# Side-chain recognition between a helical minibinder and the protease Prp

The target was the ribosomal processing cysteine protease Prp from Oscillospiraceae, with this sequence: MIKAEFFVTSRQQMVGFHIHGHAGYAAAGEDVICAFVSSAAYMTANTLTEIMGIPAEACAEDGDMLVRINEKDAGRCRELLEGLRLHLLNTEEQYPHYVKVIITEV

The starting design was an 81-residue minibinder: SYEGLLRAIDLFAEVAELVKDEKEFELFRNSFRNLVAILRRLADDEILKRFFEKLEEAAENASREEFGEKIRRLVEEYRSQ

The predicted pose of the binder on its target:
């Protein structure tokens, strides 16, 4: 199962996400759910850094992607991060055994 | 340079071509379109904004069979600038 964890502060500012695990929908390298989640996450992360110029702590390893931004930048990034979250919620709705989206207070 | 973003869009197009079910494809297409619409609003560069407009239009109008090729063609056109 893929777990997509979105970090929200007590002031309701979205400050990052952590996506980890494996869907188990198909064999590694052929798992369209894993690849789809990863591509959307990379689109989001690269937009933060390449288009918006937002400093982001980003770490990506085999099936594990972590992105954090400073709370002062959260307002500028809100629409983009919420867009990713909505995208992953739609994926969870179609594939409830393979994707789980959660909110974590930090 | 936007090469990381372009690679991610190429990957999305490639993955979408592996989806054979029309209901699953509609999910991926609509999600792509919605994400690209956000990117279009965030873009300051007119060339980049027009690129996202073309991606959004392609995602809206493409059949399952045409989607991946249309997206990859648009990325290639952008890269050739």

The site comprised helical target residues from V32 to M52 and from E79 to Q94, bordered by loops bearing Y25 and Y95. The binder covered it mainly with its first two helices. All structures were computed, and each swap's effect was inferred from the predicted interface rather than measured. Every variant was built on the best design so far, called the reference, and replaced it only if it fared better.

## The amino-terminal loop and first helix

The variant with Y to T at position 2 was predicted to bind far worse than the starting design. In the binder's opening loop, Y2 had rested against target E50 and I51. With threonine, the complex could not be modeled reliably, so any explanation was tentative, but a short side chain probably could not cover the same surface.

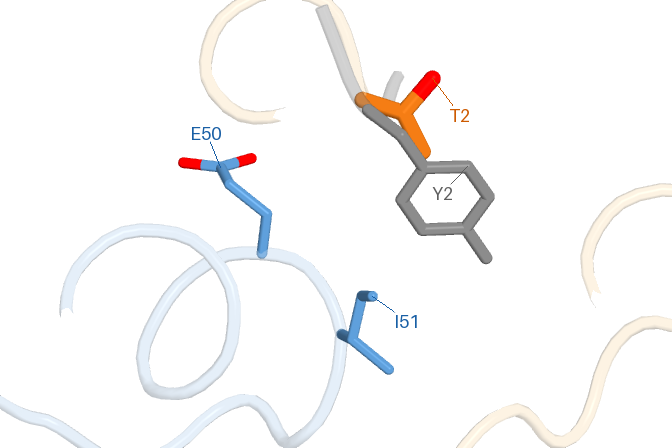
Y to T at position 2 beside target E50 and I51, with the old side chain gray, the new one orange and target residues blue. Dashes in these pictures mark polar contacts in a single prediction; the text counts only contacts that most of the models share.

A swap was made in the binder's first helix, L to R at position 11, and the predicted outcome was a large improvement. Leucine had lain against target S39, whereas arginine only grazed A35 and S39. These contacts did not explain the gain, although a charged, flexible side chain may have suited a partly exposed position. This variant became the reference.

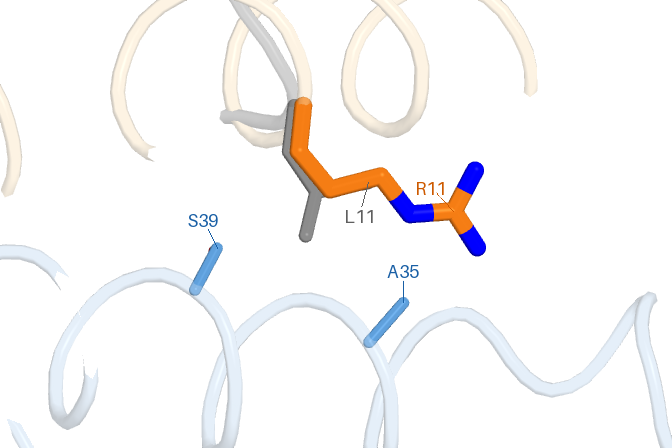
L to R at position 11, near target A35 and S39.

## The two ends of the second helix

The modeled complex suggested that I to L at position 38 loosened binding. Both side chains met target E79 and L80. Since the swap preserved size and hydrophobicity, the cost probably came from moving the branch point.

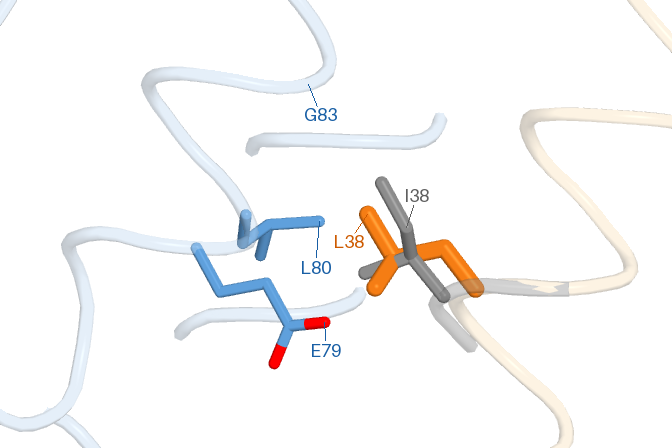
I to L at position 38, with target E79, L80 and G83.

When I to V at position 38 was applied, predicted binding also went down. Valine kept isoleucine's branching and still reached target E79 and L80, but was a carbon shorter. The fit apparently depended on both shape and length.

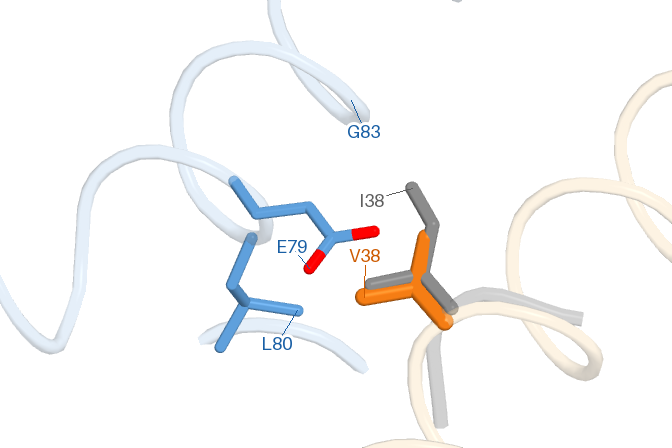
I to V at position 38, with target E79, L80 and G83.

The variant with E to Q at position 24 was expected to be about as good a binder as the reference. Glutamate had hydrogen-bonded to target Y25 and Y95 and leaned on Y95; glutamine kept only the bond to Y95. A negative charge seemed unnecessary here, and the reference stayed unchanged.

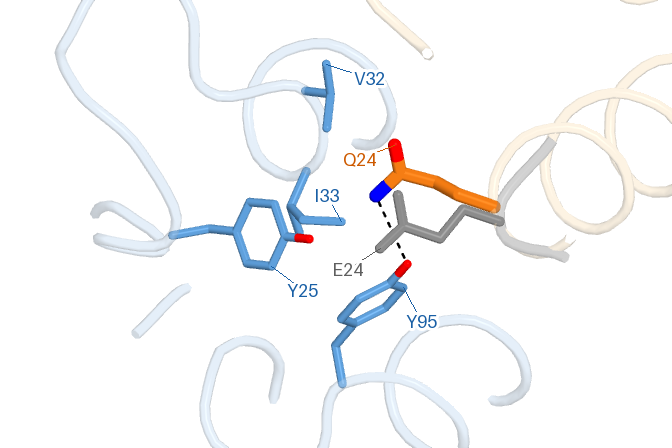
E to Q at position 24, among target Y25, V32, I33 and Y95.

## The edge at target E50 and I51

With Y to R at position 2, the binder was predicted to hold the target far less well. Arginine merely brushed target E50 and lost I51, while binder F12 shifted from target F36 to A40. A positive charge near a glutamate apparently could not replace the ring's broad contact.

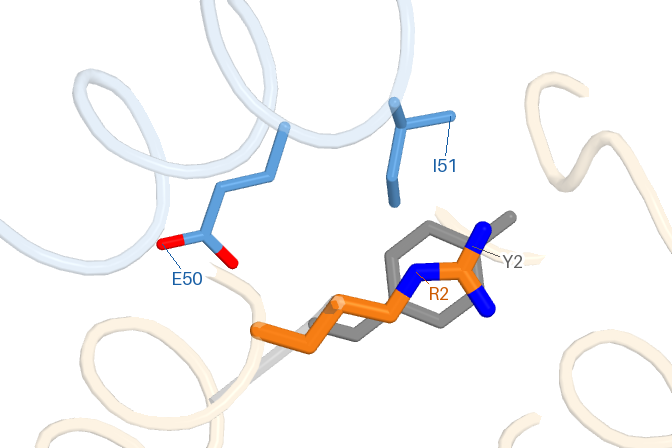
Y to R at position 2, beside target E50 and I51.

The next swap was Y to F at position 2, and the computed outcome was a decline. The ring still lay against target E50 and I51, though binder L35 lost target H87. The missing hydroxyl seemed to matter, although no hydrogen bond from it had been identified.

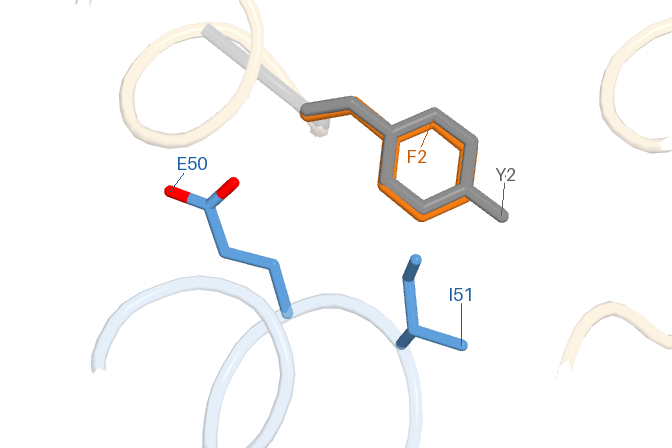
Y to F at position 2, beside target E50 and I51.

The model indicated that E to Y at position 3 left binding essentially unchanged. At the start of the first helix, either residue only skimmed target E50. An added ring probably had too little surface within reach to help.

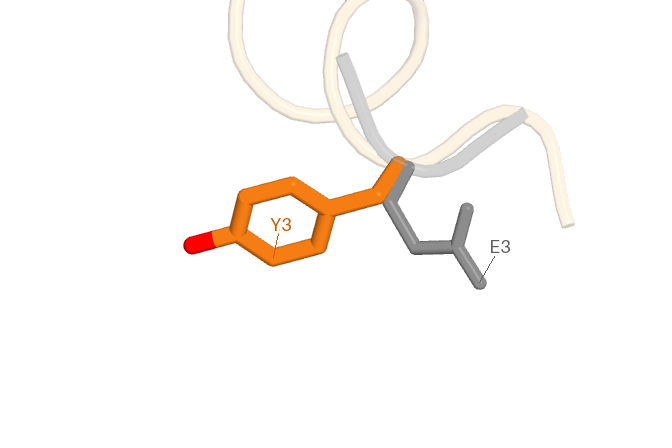
E to Y at position 3, with no target residue close enough to be drawn.

With Y to K at position 2 applied, binding was expected to fall. Lysine made only glancing contact with target E50 and I51, where tyrosine had sat snugly. Its slender, flexible chain was presumably a poor substitute for a flat ring, and the binder kept Y2.

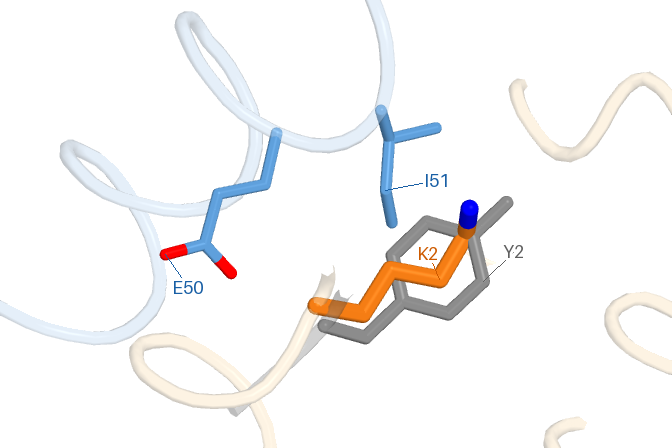
Y to K at position 2, beside target E50 and I51.

## The first helix and the supporting helices

The variant combining A to S at position 8, E to Q at position 24 and I to V at position 71 was a better predicted binder than the reference. Serine sat against target Y42 and M43 as alanine had, glutamine hydrogen-bonded to target Y25 and Y95, and position 71, in the fourth helix, stayed off the interface.

The surrounding contacts shifted. Binder L5 and I9 left target M43, binder F12 moved from target F36 to A40, and binder L18 and L27 gained target E30 and F36, respectively. The glutamine had been neutral alone, but no single swap could be credited. All three were carried into the new reference.

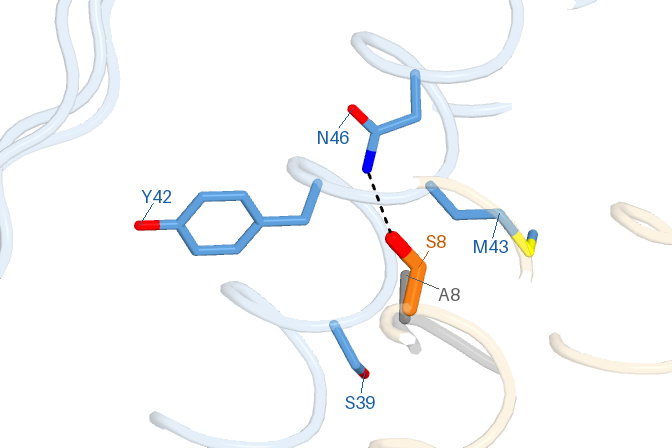
A to S at position 8, with target S39, Y42, M43 and N46.

The variant carrying F to D at position 52 was predicted to bind far worse. From the third helix, phenylalanine had reached target I51; aspartate made no lasting contact, and binder L35 and L39 changed partners. Placing a charge in this hydrophobic cluster probably removed a contact and unsettled the neighboring helix.

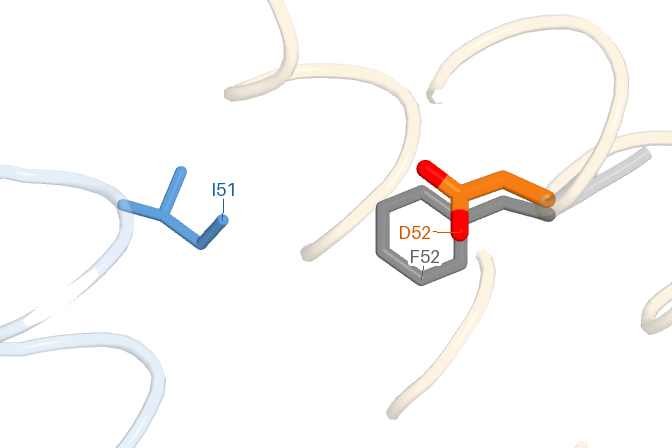
F to D at position 52, near target I51.

Three swaps were made together: R to Q at position 7, S to A at position 8 and E to K at position 14. The predicted result was a decline. Positions 7 and 14 had no persistent target contact before or after, and alanine retained target Y42 and M43. Binder L18 lost target E30 and V32, although binder I9 and F32 gained M43. The result was consistent with a preference for serine at position 8, but did not isolate one.

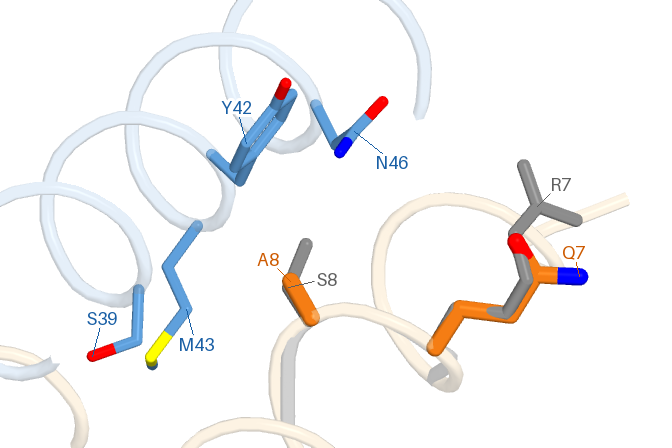
S to A at position 8 and R to Q at position 7, with target S39, Y42, M43 and N46.

According to the model, N to K at position 61 neither tightened nor loosened binding appreciably. Neither residue engaged the target from this part of the third helix, which likely explained the tolerance.

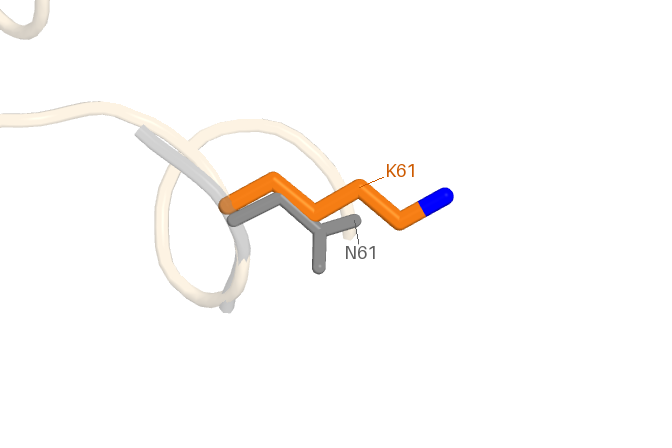
N to K at position 61, with no target residue close enough to be drawn.

When R to K at position 11, R to L at position 41 and L to Q at position 48 were applied together, predicted binding dropped steeply. In the reference, binder R11 lay against target Y42, binder R41 formed a salt bridge with target E79, and binder L48 touched target I51. The variant yielded no trustworthy arrangement of the complex. Losing the salt bridge or making a hydrophobic contact polar could each have hurt, but the three effects were inseparable.

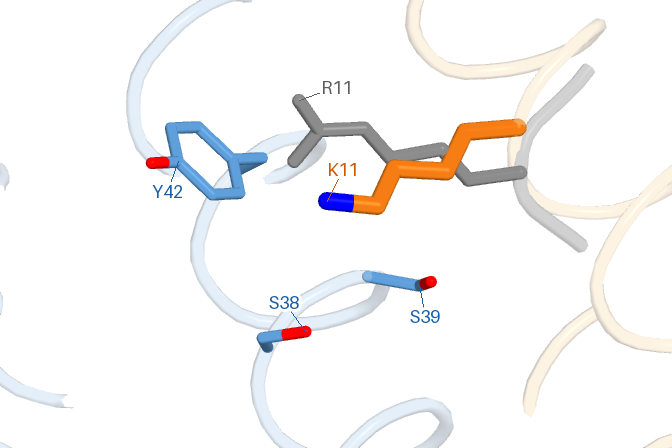
R to K at position 11, with target S38, S39 and Y42.

## The second helix and its neighbors

The variant with V to Y at position 15, L to Y at position 18 and L to N at position 39 was computed to bind about as well as the reference. Binder Y15 kept target A35 but lost F36, and binder Y18 only skirted target G29 and V32, where leucine had met E30 and V32. Binder N39 gave up target M43 but added a hydrogen bond to T47, while binder L5 and I9 regained M43. Gains and losses may have canceled, and the swaps were not kept.

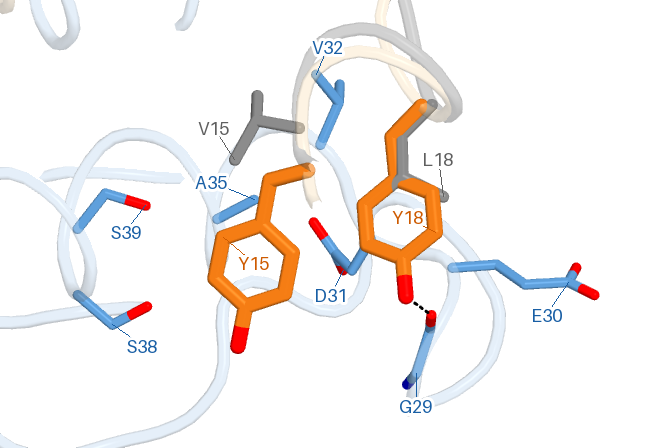
L to Y at position 18 and V to Y at position 15, near target G29 through V32, A35, S38 and S39.

The next change, L to Q at position 35, had no clear predicted effect. Leucine had touched target M43, G83 and H87, and glutamine retained only M43. New contacts from binder L27 to target T91 and binder L42 to target I51 may have compensated, though other contacts were lost. Leucine stayed in the reference.

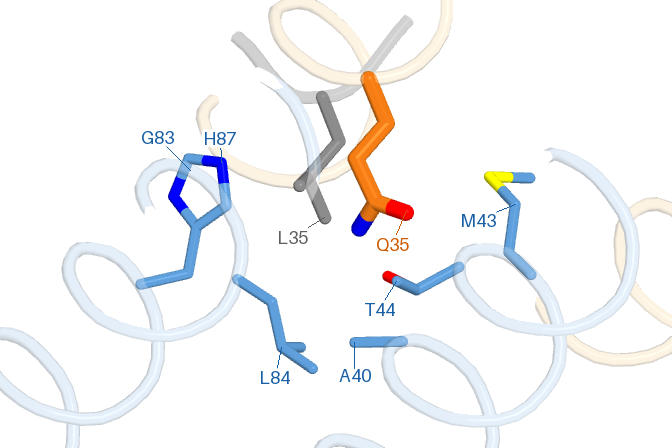
L to Q at position 35, among target A40, M43, T44, G83, L84 and H87.

The modeled complex suggested that L to Q at position 42 greatly loosened binding. Leucine had nestled against target M52 and L80; glutamine met T47 and M52 but lost L80. Unlike position 35, this spot seemed to demand a nonpolar side chain, perhaps because an amide shed water here without finding a hydrogen-bond partner.

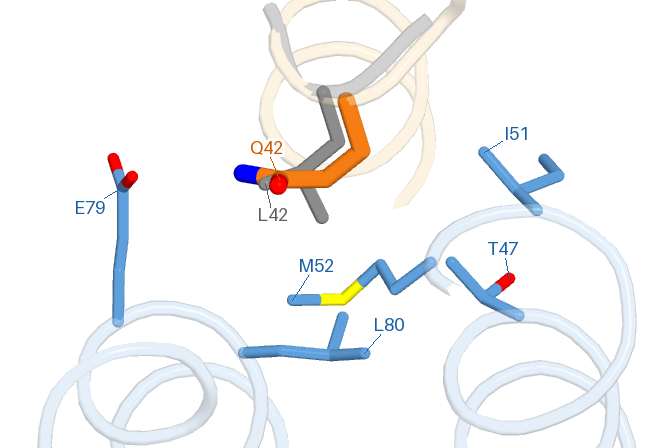
L to Q at position 42, among target T47, I51, M52, E79 and L80.

With Y to A at position 2, L to R at position 18 and Q to W at position 24 applied, binding was expected to fall sharply. Alanine scarcely reached target E50 and I51, and arginine traded target E30 and V32 for a faint touch on G29. Tryptophan kept a hydrogen bond to target Y25 and spread across Y25, V32, I33 and Y95. Given the earlier variants, losing binder Y2 was a likely cause, and the tryptophan's own value remained unknown.

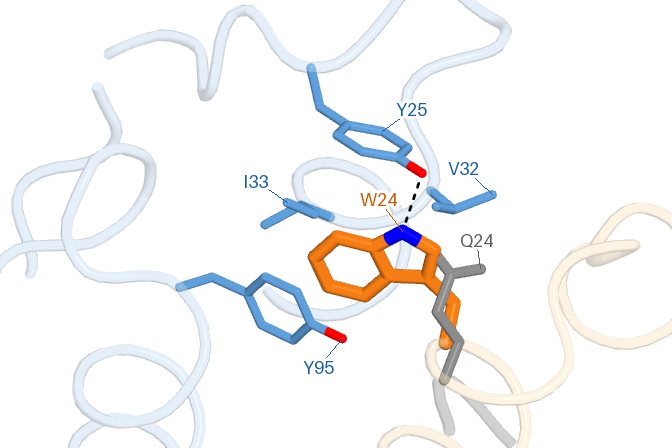
Q to W at position 24, among target Y25, V32, I33 and Y95.

Tried again on the updated reference, I to L at position 38 gave a worse predicted binder. Leucine still met target E79 and L80, but binder L35 lost target G83 and binder L42 lost target L80. The altered branching may have displaced these neighbors, and isoleucine was retained.

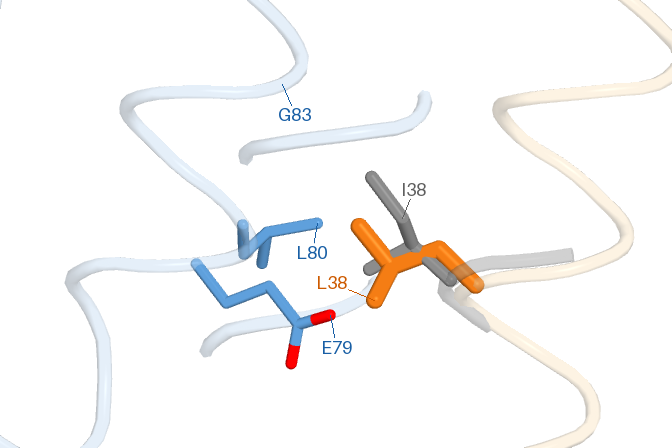
I to L at position 38 in the updated reference, with target E79, L80 and G83.

## The interface as a whole

The best design carried A to S at position 8, L to R at position 11, E to Q at position 24 and I to V at position 71. Its interface was modeled confidently, and it was predicted to bind far better than the starting design. Its sequence was: SYEGLLRSIDRFAEVAELVKDEKQFELFRNSFRNLVAILRRLADDEILKRFFEKLEEAAENASREEFGEKVRRLVEEYRSQ

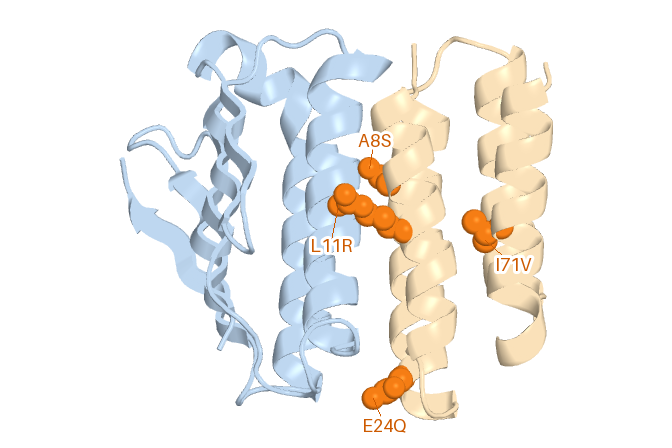
The final complex, with the target pale blue, the binder pale orange and the side chains that differ from the start as orange spheres.

The predictions favored hydrophobic cover for target I51, M52 and L80. On the binder, that meant tyrosine at position 2, isoleucine at 38, leucine at 42 and phenylalanine at 52. Arginine was strongly preferred to leucine at binder position 11, where it ended up beside target Y42. A small serine at 8 and a hydrogen-bonding glutamine at 24 were favored only as part of a combination.

Binder R41, paired with target E79, and binder L48, against target I51, seemed worth keeping, though neither was changed alone. The same caution applied to the untested backbone hydrogen bonds from binder G4 and L5 and the rings of binder F12 and F28. Binder positions 3, 35 and 61 tolerated the swaps tried. The predictions argued against short or positively charged residues at binder position 2, or even removing its hydroxyl, against reshaping the side chain at 38, and against polar or charged groups at 42 and 52.